# Antibody replacements against a Massilia DUF3717 domain-containing protein

The target was the DUF3717 domain-containing protein from Massilia: MLTVQELEAAINFWRHQAPARGNEYALSREVNVLARAYALMIFNRAASIDIDTLDASVRGLIESWRATNPHTD

The starting Fv, with heavy (HC) and light (LC) chains each numbered sequentially: VH: QVQLLQGGAGLLKPSETLSLTCAVYGGLSSIQALSWIRQPPGKGLEWIGEISKDGTTKYNPSLESRISISVDTSKNQVFLRVRFVTAADTAVYFCSGLPPITSGDSDFDIWGQGTMVTVSS VL: DIVMTQSPLSLPVTPGEPASISCRSSQSLLDSFGNNFLVWYLQKPGQAPHLLIYLNSNLASGVPGRFSGSGSGTDFTLKISRVEVEDVGVYYCMQVLQFPLTFGQGTKLEIK

All structures and binding effects here are computed estimates that only experiments could confirm.

## Trial 1

HC Ser52 to Arg, HC Ser103 to Gly and LC Leu101 to Ile were tried together. Ser52 had no stable contact, while Ser103 grazed target Thr53 and Leu101 grazed target Arg45. The variant was predicted to be less able to bind than the incumbent, then the starting design. No reliable pose emerged. An arginine near Arg45 might be repelled, but no single replacement could be blamed.

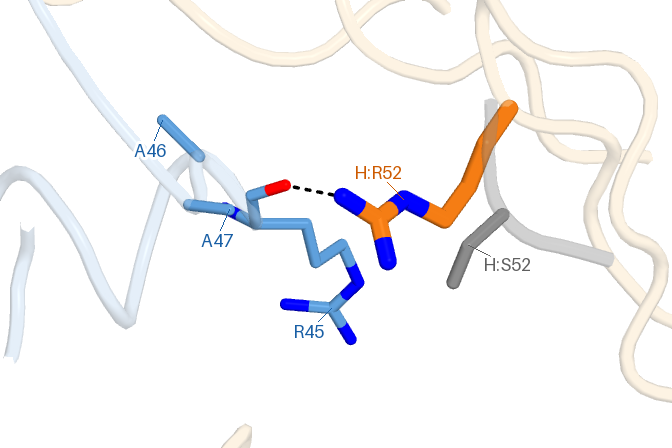
HC Ser52 to Arg beside target Arg45, Ala46 and Ala47, with the old side chain gray, the new one orange and the target blue. The close-ups each come from a single predicted structure, whose polar contacts are dashed; only those that persist from model to model count as bonds in the text.

## Trial 2

HC Leu98 to Phe altered a CDR-H3 residue that lay against target Asn44 and Arg45. The computed effect on binding was a large reduction, and the complex could not be modelled with confidence. A rigid aromatic ring may have been too bulky beside these polar residues.

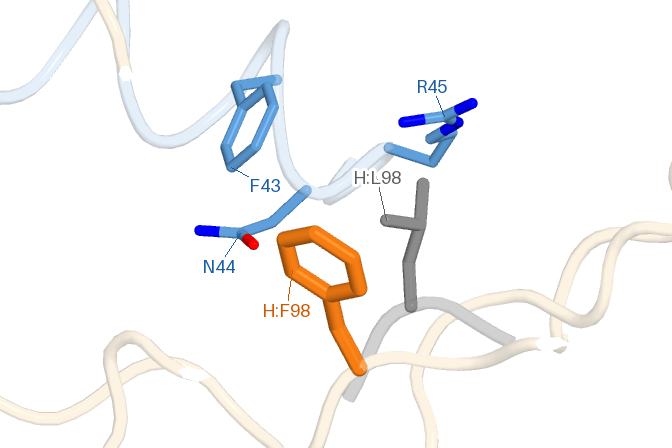
HC Leu98 to Phe, with target Phe43, Asn44 and Arg45.

## Trial 3

This trial combined LC Phe33 to Ser, LC Val39 to Asp and LC Leu55 to Arg. Phe33 had nestled among target Glu8, Ile11, Asn12, Arg15, Ala35 and Tyr38; Val39 had touched target Phe43, and Leu55 target Ala39 and Leu40. The variant looked, by prediction, like a far worse binder than the incumbent. Its placement was uncertain, but making these hydrophobic side chains polar or charged plausibly spoiled the packing against the target's helices.

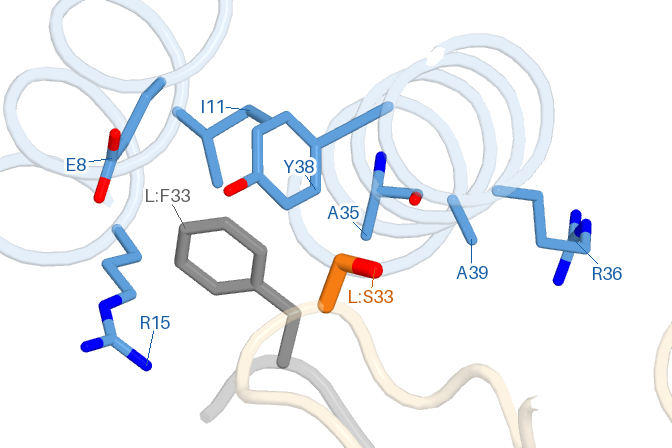
LC Phe33 to Ser, overlaid on the earlier pose, with target Ile11, Arg15, Ala35, Tyr38 and neighbours.

## Trial 4

HC Leu98 to Asp came with HC Pro99 to Thr and HC Ser103 to Leu. Leu98 had rested on target Asn44 and Arg45, while Pro99 brushed Asn44 and Ser103 brushed target Thr53. Set against the incumbent, the prediction came out worse. Without a trustworthy pose, I could not separate the cost of a short, charged side chain at 98 from a reshaping of CDR-H3.

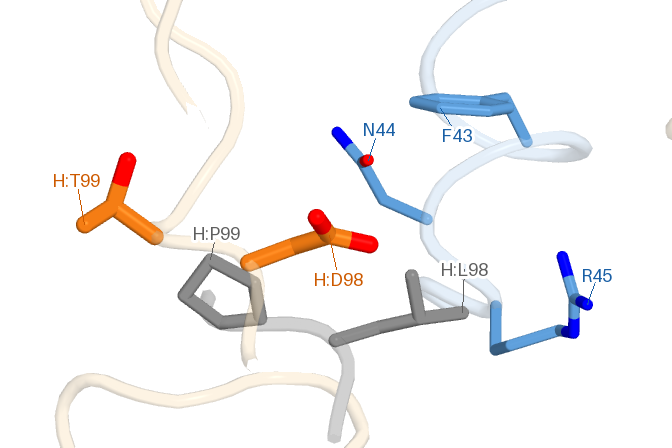
HC Leu98 to Asp and Pro99 to Thr, with target Phe43, Asn44 and Arg45.

## Trial 5

LC Leu55 to Glu changed the CDR-L2 residue covering target Ala39 and Leu40. In silico, affinity declined sharply relative to the incumbent, and no dependable pose remained. Those target side chains offer a carboxylate no partner, so burying a charge there was probably costly, as it may have been with arginine in trial 3.

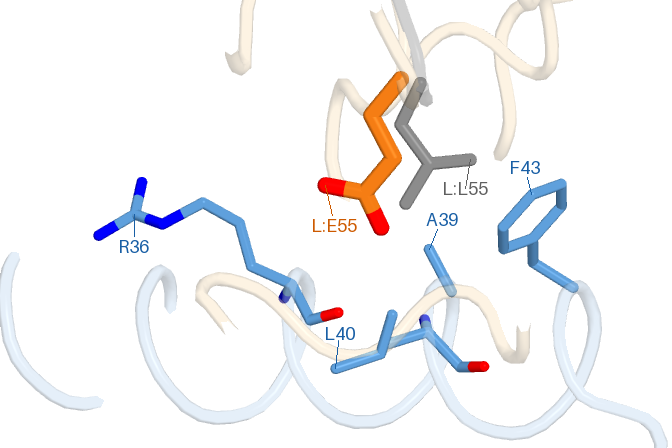
LC Leu55 to Glu, overlaid on the earlier pose, with target Arg36, Ala39, Leu40 and Phe43.

## Trial 6

HC Glu50 to Asp shortened the CDR-H2 side chain that formed a salt bridge with target Arg45. The variant probably bound worse, according to the prediction, and had no convincing docked arrangement. Aspartate keeps the charge but is one methylene shorter, which suggested that reach mattered.

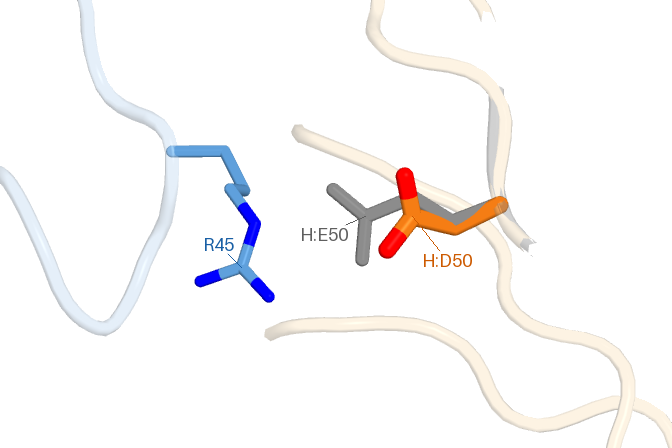
HC Glu50 to Asp, overlaid on the earlier pose, with target Arg45.

## Trial 7

LC Val96 to Tyr enlarged a CDR-L3 residue in contact with target Phe43. The replacement was expected to leave the antibody less able to bind. The model settled on no clear pose; my inference was that tyrosine crowded the space Phe43 needed.

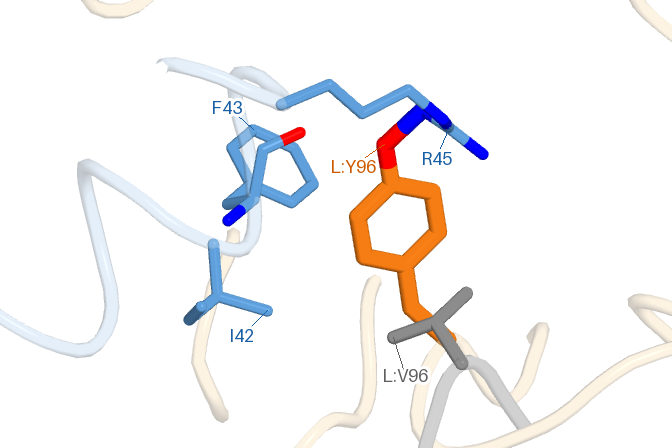
LC Val96 to Tyr, with target Ile42, Phe43 and Arg45.

## Trial 8

HC Gln32 to Asn, HC Leu98 to Gln and HC Asp109 to His were introduced together. Gln32 had only skimmed target Asn44, Arg45 and Ala46, Leu98 had lain against Asn44 and Arg45, and Asp109 had no persistent contact. The predicted effect on binding was an improvement, and this variant became the incumbent.

Asn32 now hydrogen-bonded to the backbone of Asn44 and leaned on Arg45, Gln98 lay against Asn44, and His109 reached target Phe43. Neutral amides plausibly suited this polar helix end, and glutamine is more flexible than the phenylalanine and longer than the aspartate tried at 98. The credit, however, belonged to the set.

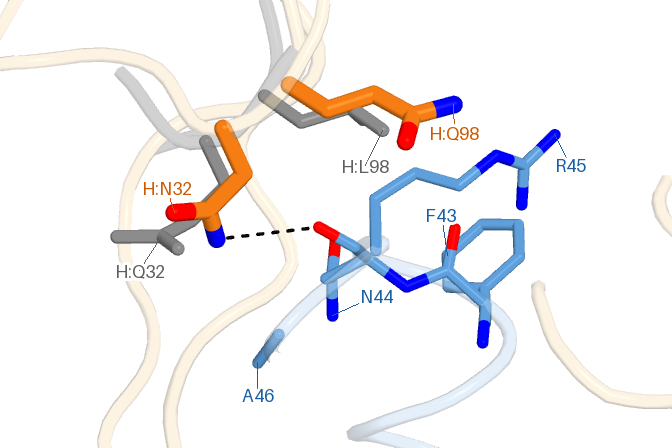
HC Gln32 to Asn and Leu98 to Gln, with target Phe43, Asn44, Arg45 and Ala46.

## Trial 9

HC Ile101 to Phe was paired with LC Asn35 to Asp. Ile101 had contacted target Met41, Asn44 and Ala46, while Asn35 hydrogen-bonded to the backbone of target Ala35 and touched Ala39. In the model, this looked like a worse binder than the incumbent.

Phe101 lay instead against target Leu40 and Ile49. Asp35 kept Ala39 but lost the hydrogen bond, as expected of a carboxylate that cannot donate to a carbonyl. Either change could have hurt, and a new hydrogen bond from LC Asn58 to target Arg36 evidently did not compensate.

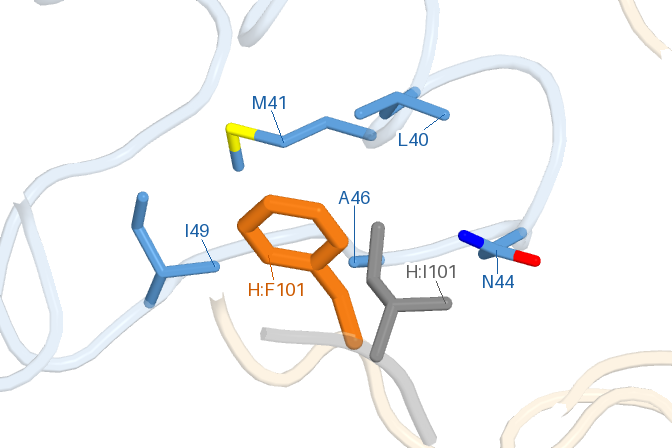
HC Ile101 to Phe, with target Leu40, Met41, Asn44, Ala46 and Ile49.

## Trial 10

LC Phe33 to Gly removed the CDR-L1 ring seated among target Glu8, Ile11, Asn12, Arg15, Ala35 and Tyr38. Compared with the incumbent, computed binding was far worse, with no credible pose. The ring probably anchored the light chain between the target's helices, a role that neither glycine nor the earlier serine could fill.

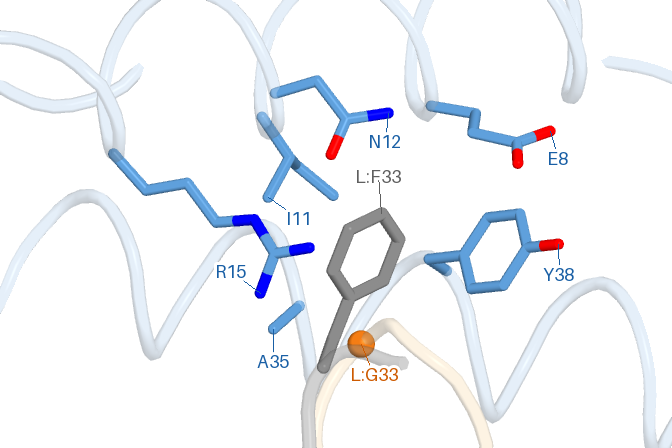
LC Phe33 to Gly, overlaid on the earlier pose, with target Glu8, Ile11, Asn12, Arg15, Ala35 and Tyr38.

## Trial 11

HC Ile31 to Leu changed a CDR-H1 residue with no lasting target contact. In silico, affinity improved, and the replacement was carried forward.

Leu31 made no stable contact either. However, HC Asn32 and the backbones of HC Pro99 and Ile101 gained hydrogen bonds to target Asn44, while Ile101 left target Ala46. The effect was presumably indirect, with the altered branching letting the heavy-chain loops settle around Asn44.

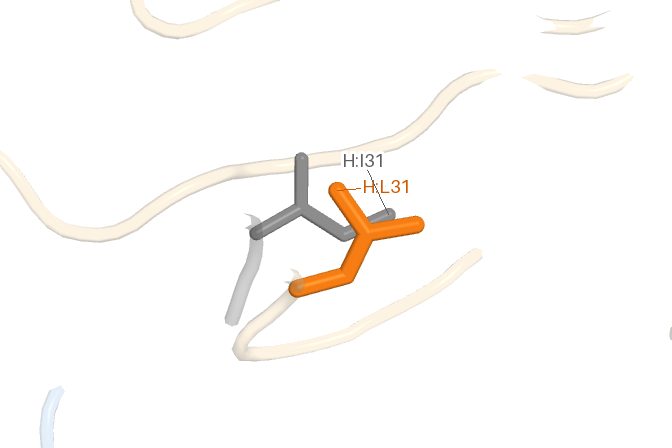
HC Ile31 to Leu, with no target residue close enough to be drawn.

## Trial 12

HC Ile101 to Ala trimmed a residue that packed against target Leu40 and Asn44 and hydrogen-bonded to Asn44 through its backbone. The variant was predicted to bind worse than the incumbent.

Ala101 scarcely reached Asn44, and HC Asn32 and Pro99 also lost hydrogen bonds to it. Isoleucine's packing seemed to hold that network in place. Given the phenylalanine variant of trial 9, fit may have mattered more than bulk.

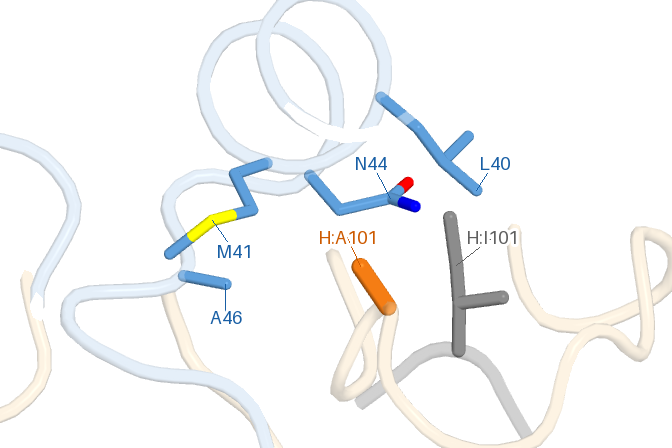
HC Ile101 to Ala, with target Leu40, Met41, Asn44 and Ala46.

## Trial 13

HC Ser52 to Gln accompanied HC Pro99 to Leu. Ser52 had no regular contact, and the Pro99 backbone hydrogen-bonded to target Asn44. The pair was predicted to leave the antibody better able to bind, and both entered the incumbent.

Gln52 just reached target Arg45, without the positive charge tried in trial 1. Leu99 kept the backbone bond, and HC Gln98 gained a hydrogen bond to Asn44. Removing proline may have let CDR-H3 adjust, although the threonine variant of trial 4 had not benefited, and neither replacement was tested alone.

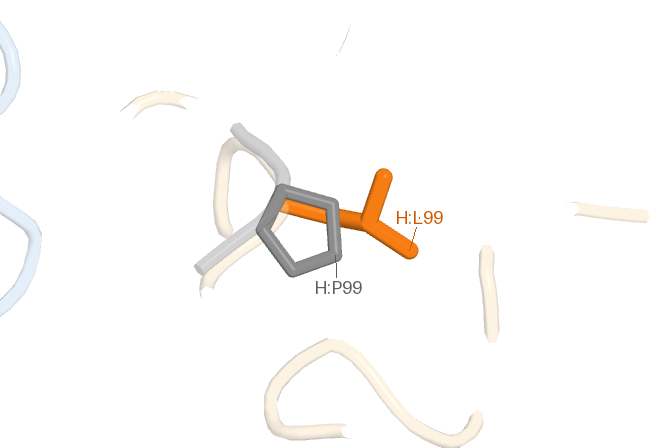
HC Pro99 to Leu, with no target residue near enough to appear.

## Trial 14

HC Asn32 to Gly was combined with HC Phe108 to His. Asn32 had hydrogen-bonded to both the backbone and side chain of target Asn44 and rested on Arg45, while Phe108 lay against target Phe43. The modelled effect on binding was a large reduction.

Gly32 only grazed Asn44 and Arg45, and His108 had no stable contact. HC His109 resumed a lapsed contact with Phe43, but HC Gln98, Leu99 and Ile101 all lost hydrogen bonds to Asn44. Losing the amide and the hydrophobic ring together apparently loosened the heavy chain's grip.

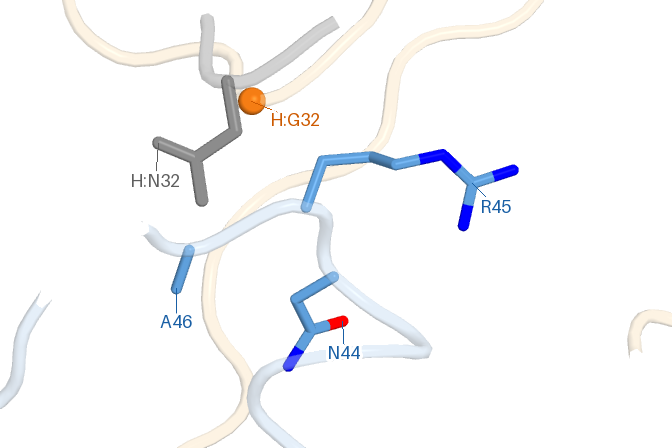
HC Asn32 to Gly, with target Asn44, Arg45 and Ala46.

## Trial 15

HC Thr102 to Lys changed a CDR-H3 residue that had no consistent target contact. By prediction, the variant looked neither better nor worse than the incumbent, which was retained. Lys102 also stayed clear of the target, so its charge probably had little to act on.

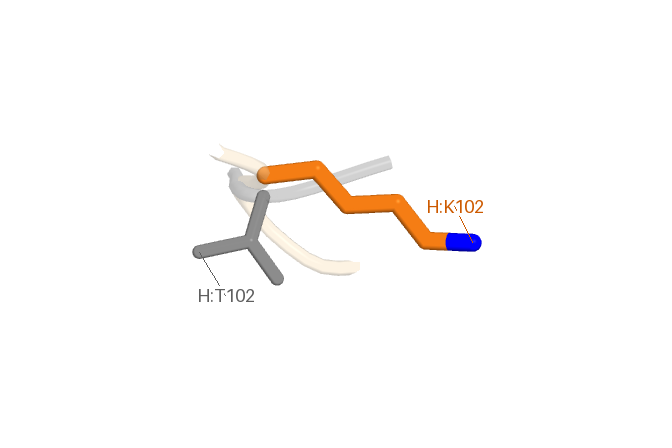
HC Thr102 to Lys, with no target residue within drawing range.

## Trial 16

HC Phe108 to Ser removed the ring that met target Phe43. Against the incumbent, the computed result was worse.

Ser108 made no lasting contact. HC His109 again moved against Phe43, yet HC Asn32, Gln98 and Leu99 lost hydrogen bonds to target Asn44. As the histidine variant had hinted, Phe108 seemed both to cover Phe43 and to brace the neighbouring polar contacts.

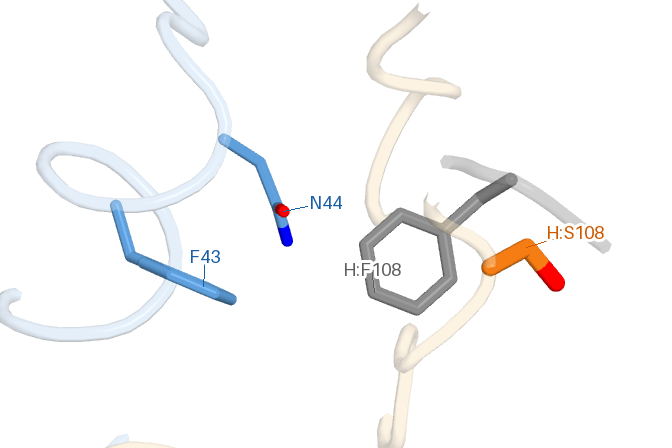
HC Phe108 to Ser, with target Phe43 and Asn44.

## The final design and what the target wants

The best design was the incumbent from trial 13: VH: QVQLLQGGAGLLKPSETLSLTCAVYGGLSSLNALSWIRQPPGKGLEWIGEIQKDGTTKYNPSLESRISISVDTSKNQVFLRVRFVTAADTAVYFCSGQLPITSGDSDFHIWGQGTMVTVSS VL: DIVMTQSPLSLPVTPGEPASISCRSSQSLLDSFGNNFLVWYLQKPGQAPHLLIYLNSNLASGVPGRFSGSGSGTDFTLKISRVEVEDVGVYYCMQVLQFPLTFGQGTKLEIK

It carried HC Ile31 to Leu, Gln32 to Asn, Ser52 to Gln, Leu98 to Gln, Pro99 to Leu and Asp109 to His. It was predicted to bind far better than the start, with moderate confidence in the modelled interface.

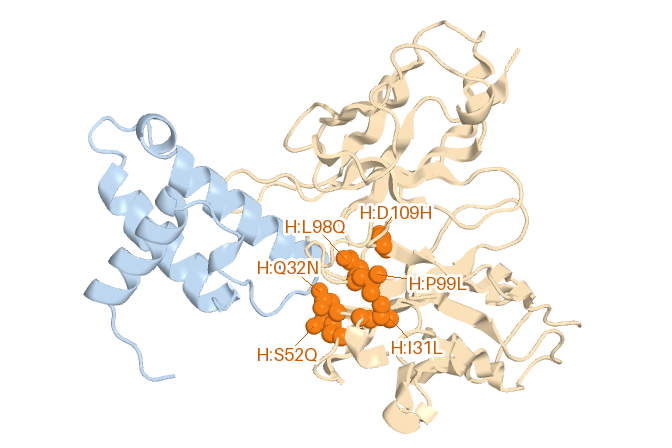
The final complex, with the target pale blue, the binder pale orange and side chains differing from the start as orange spheres.

The predictions favored hydrophobic packing on the target's helices: a large ring at LC 33 near target Ile11 and Tyr38, leucine at LC 55 over target Ala39 and Leu40, and isoleucine at HC 101 against Leu40. Target Phe43 was enclosed by HC Phe108, LC Tyr54 and the compact LC Val39 and Val96.

For polar contacts, they favored neutral amides at HC 32 and 98 around target Asn44, supported by the CDR-H3 backbone and, indirectly, HC Leu31. Target Arg45 called for glutamate's reach at HC 50, and the Ala35 backbone probably for a donor at LC 35.

They disfavored charge at LC 55, aromatic bulk at HC 98 or LC 96, a shorter acid at HC 50, and small side chains at LC 33, HC 101 or HC 108.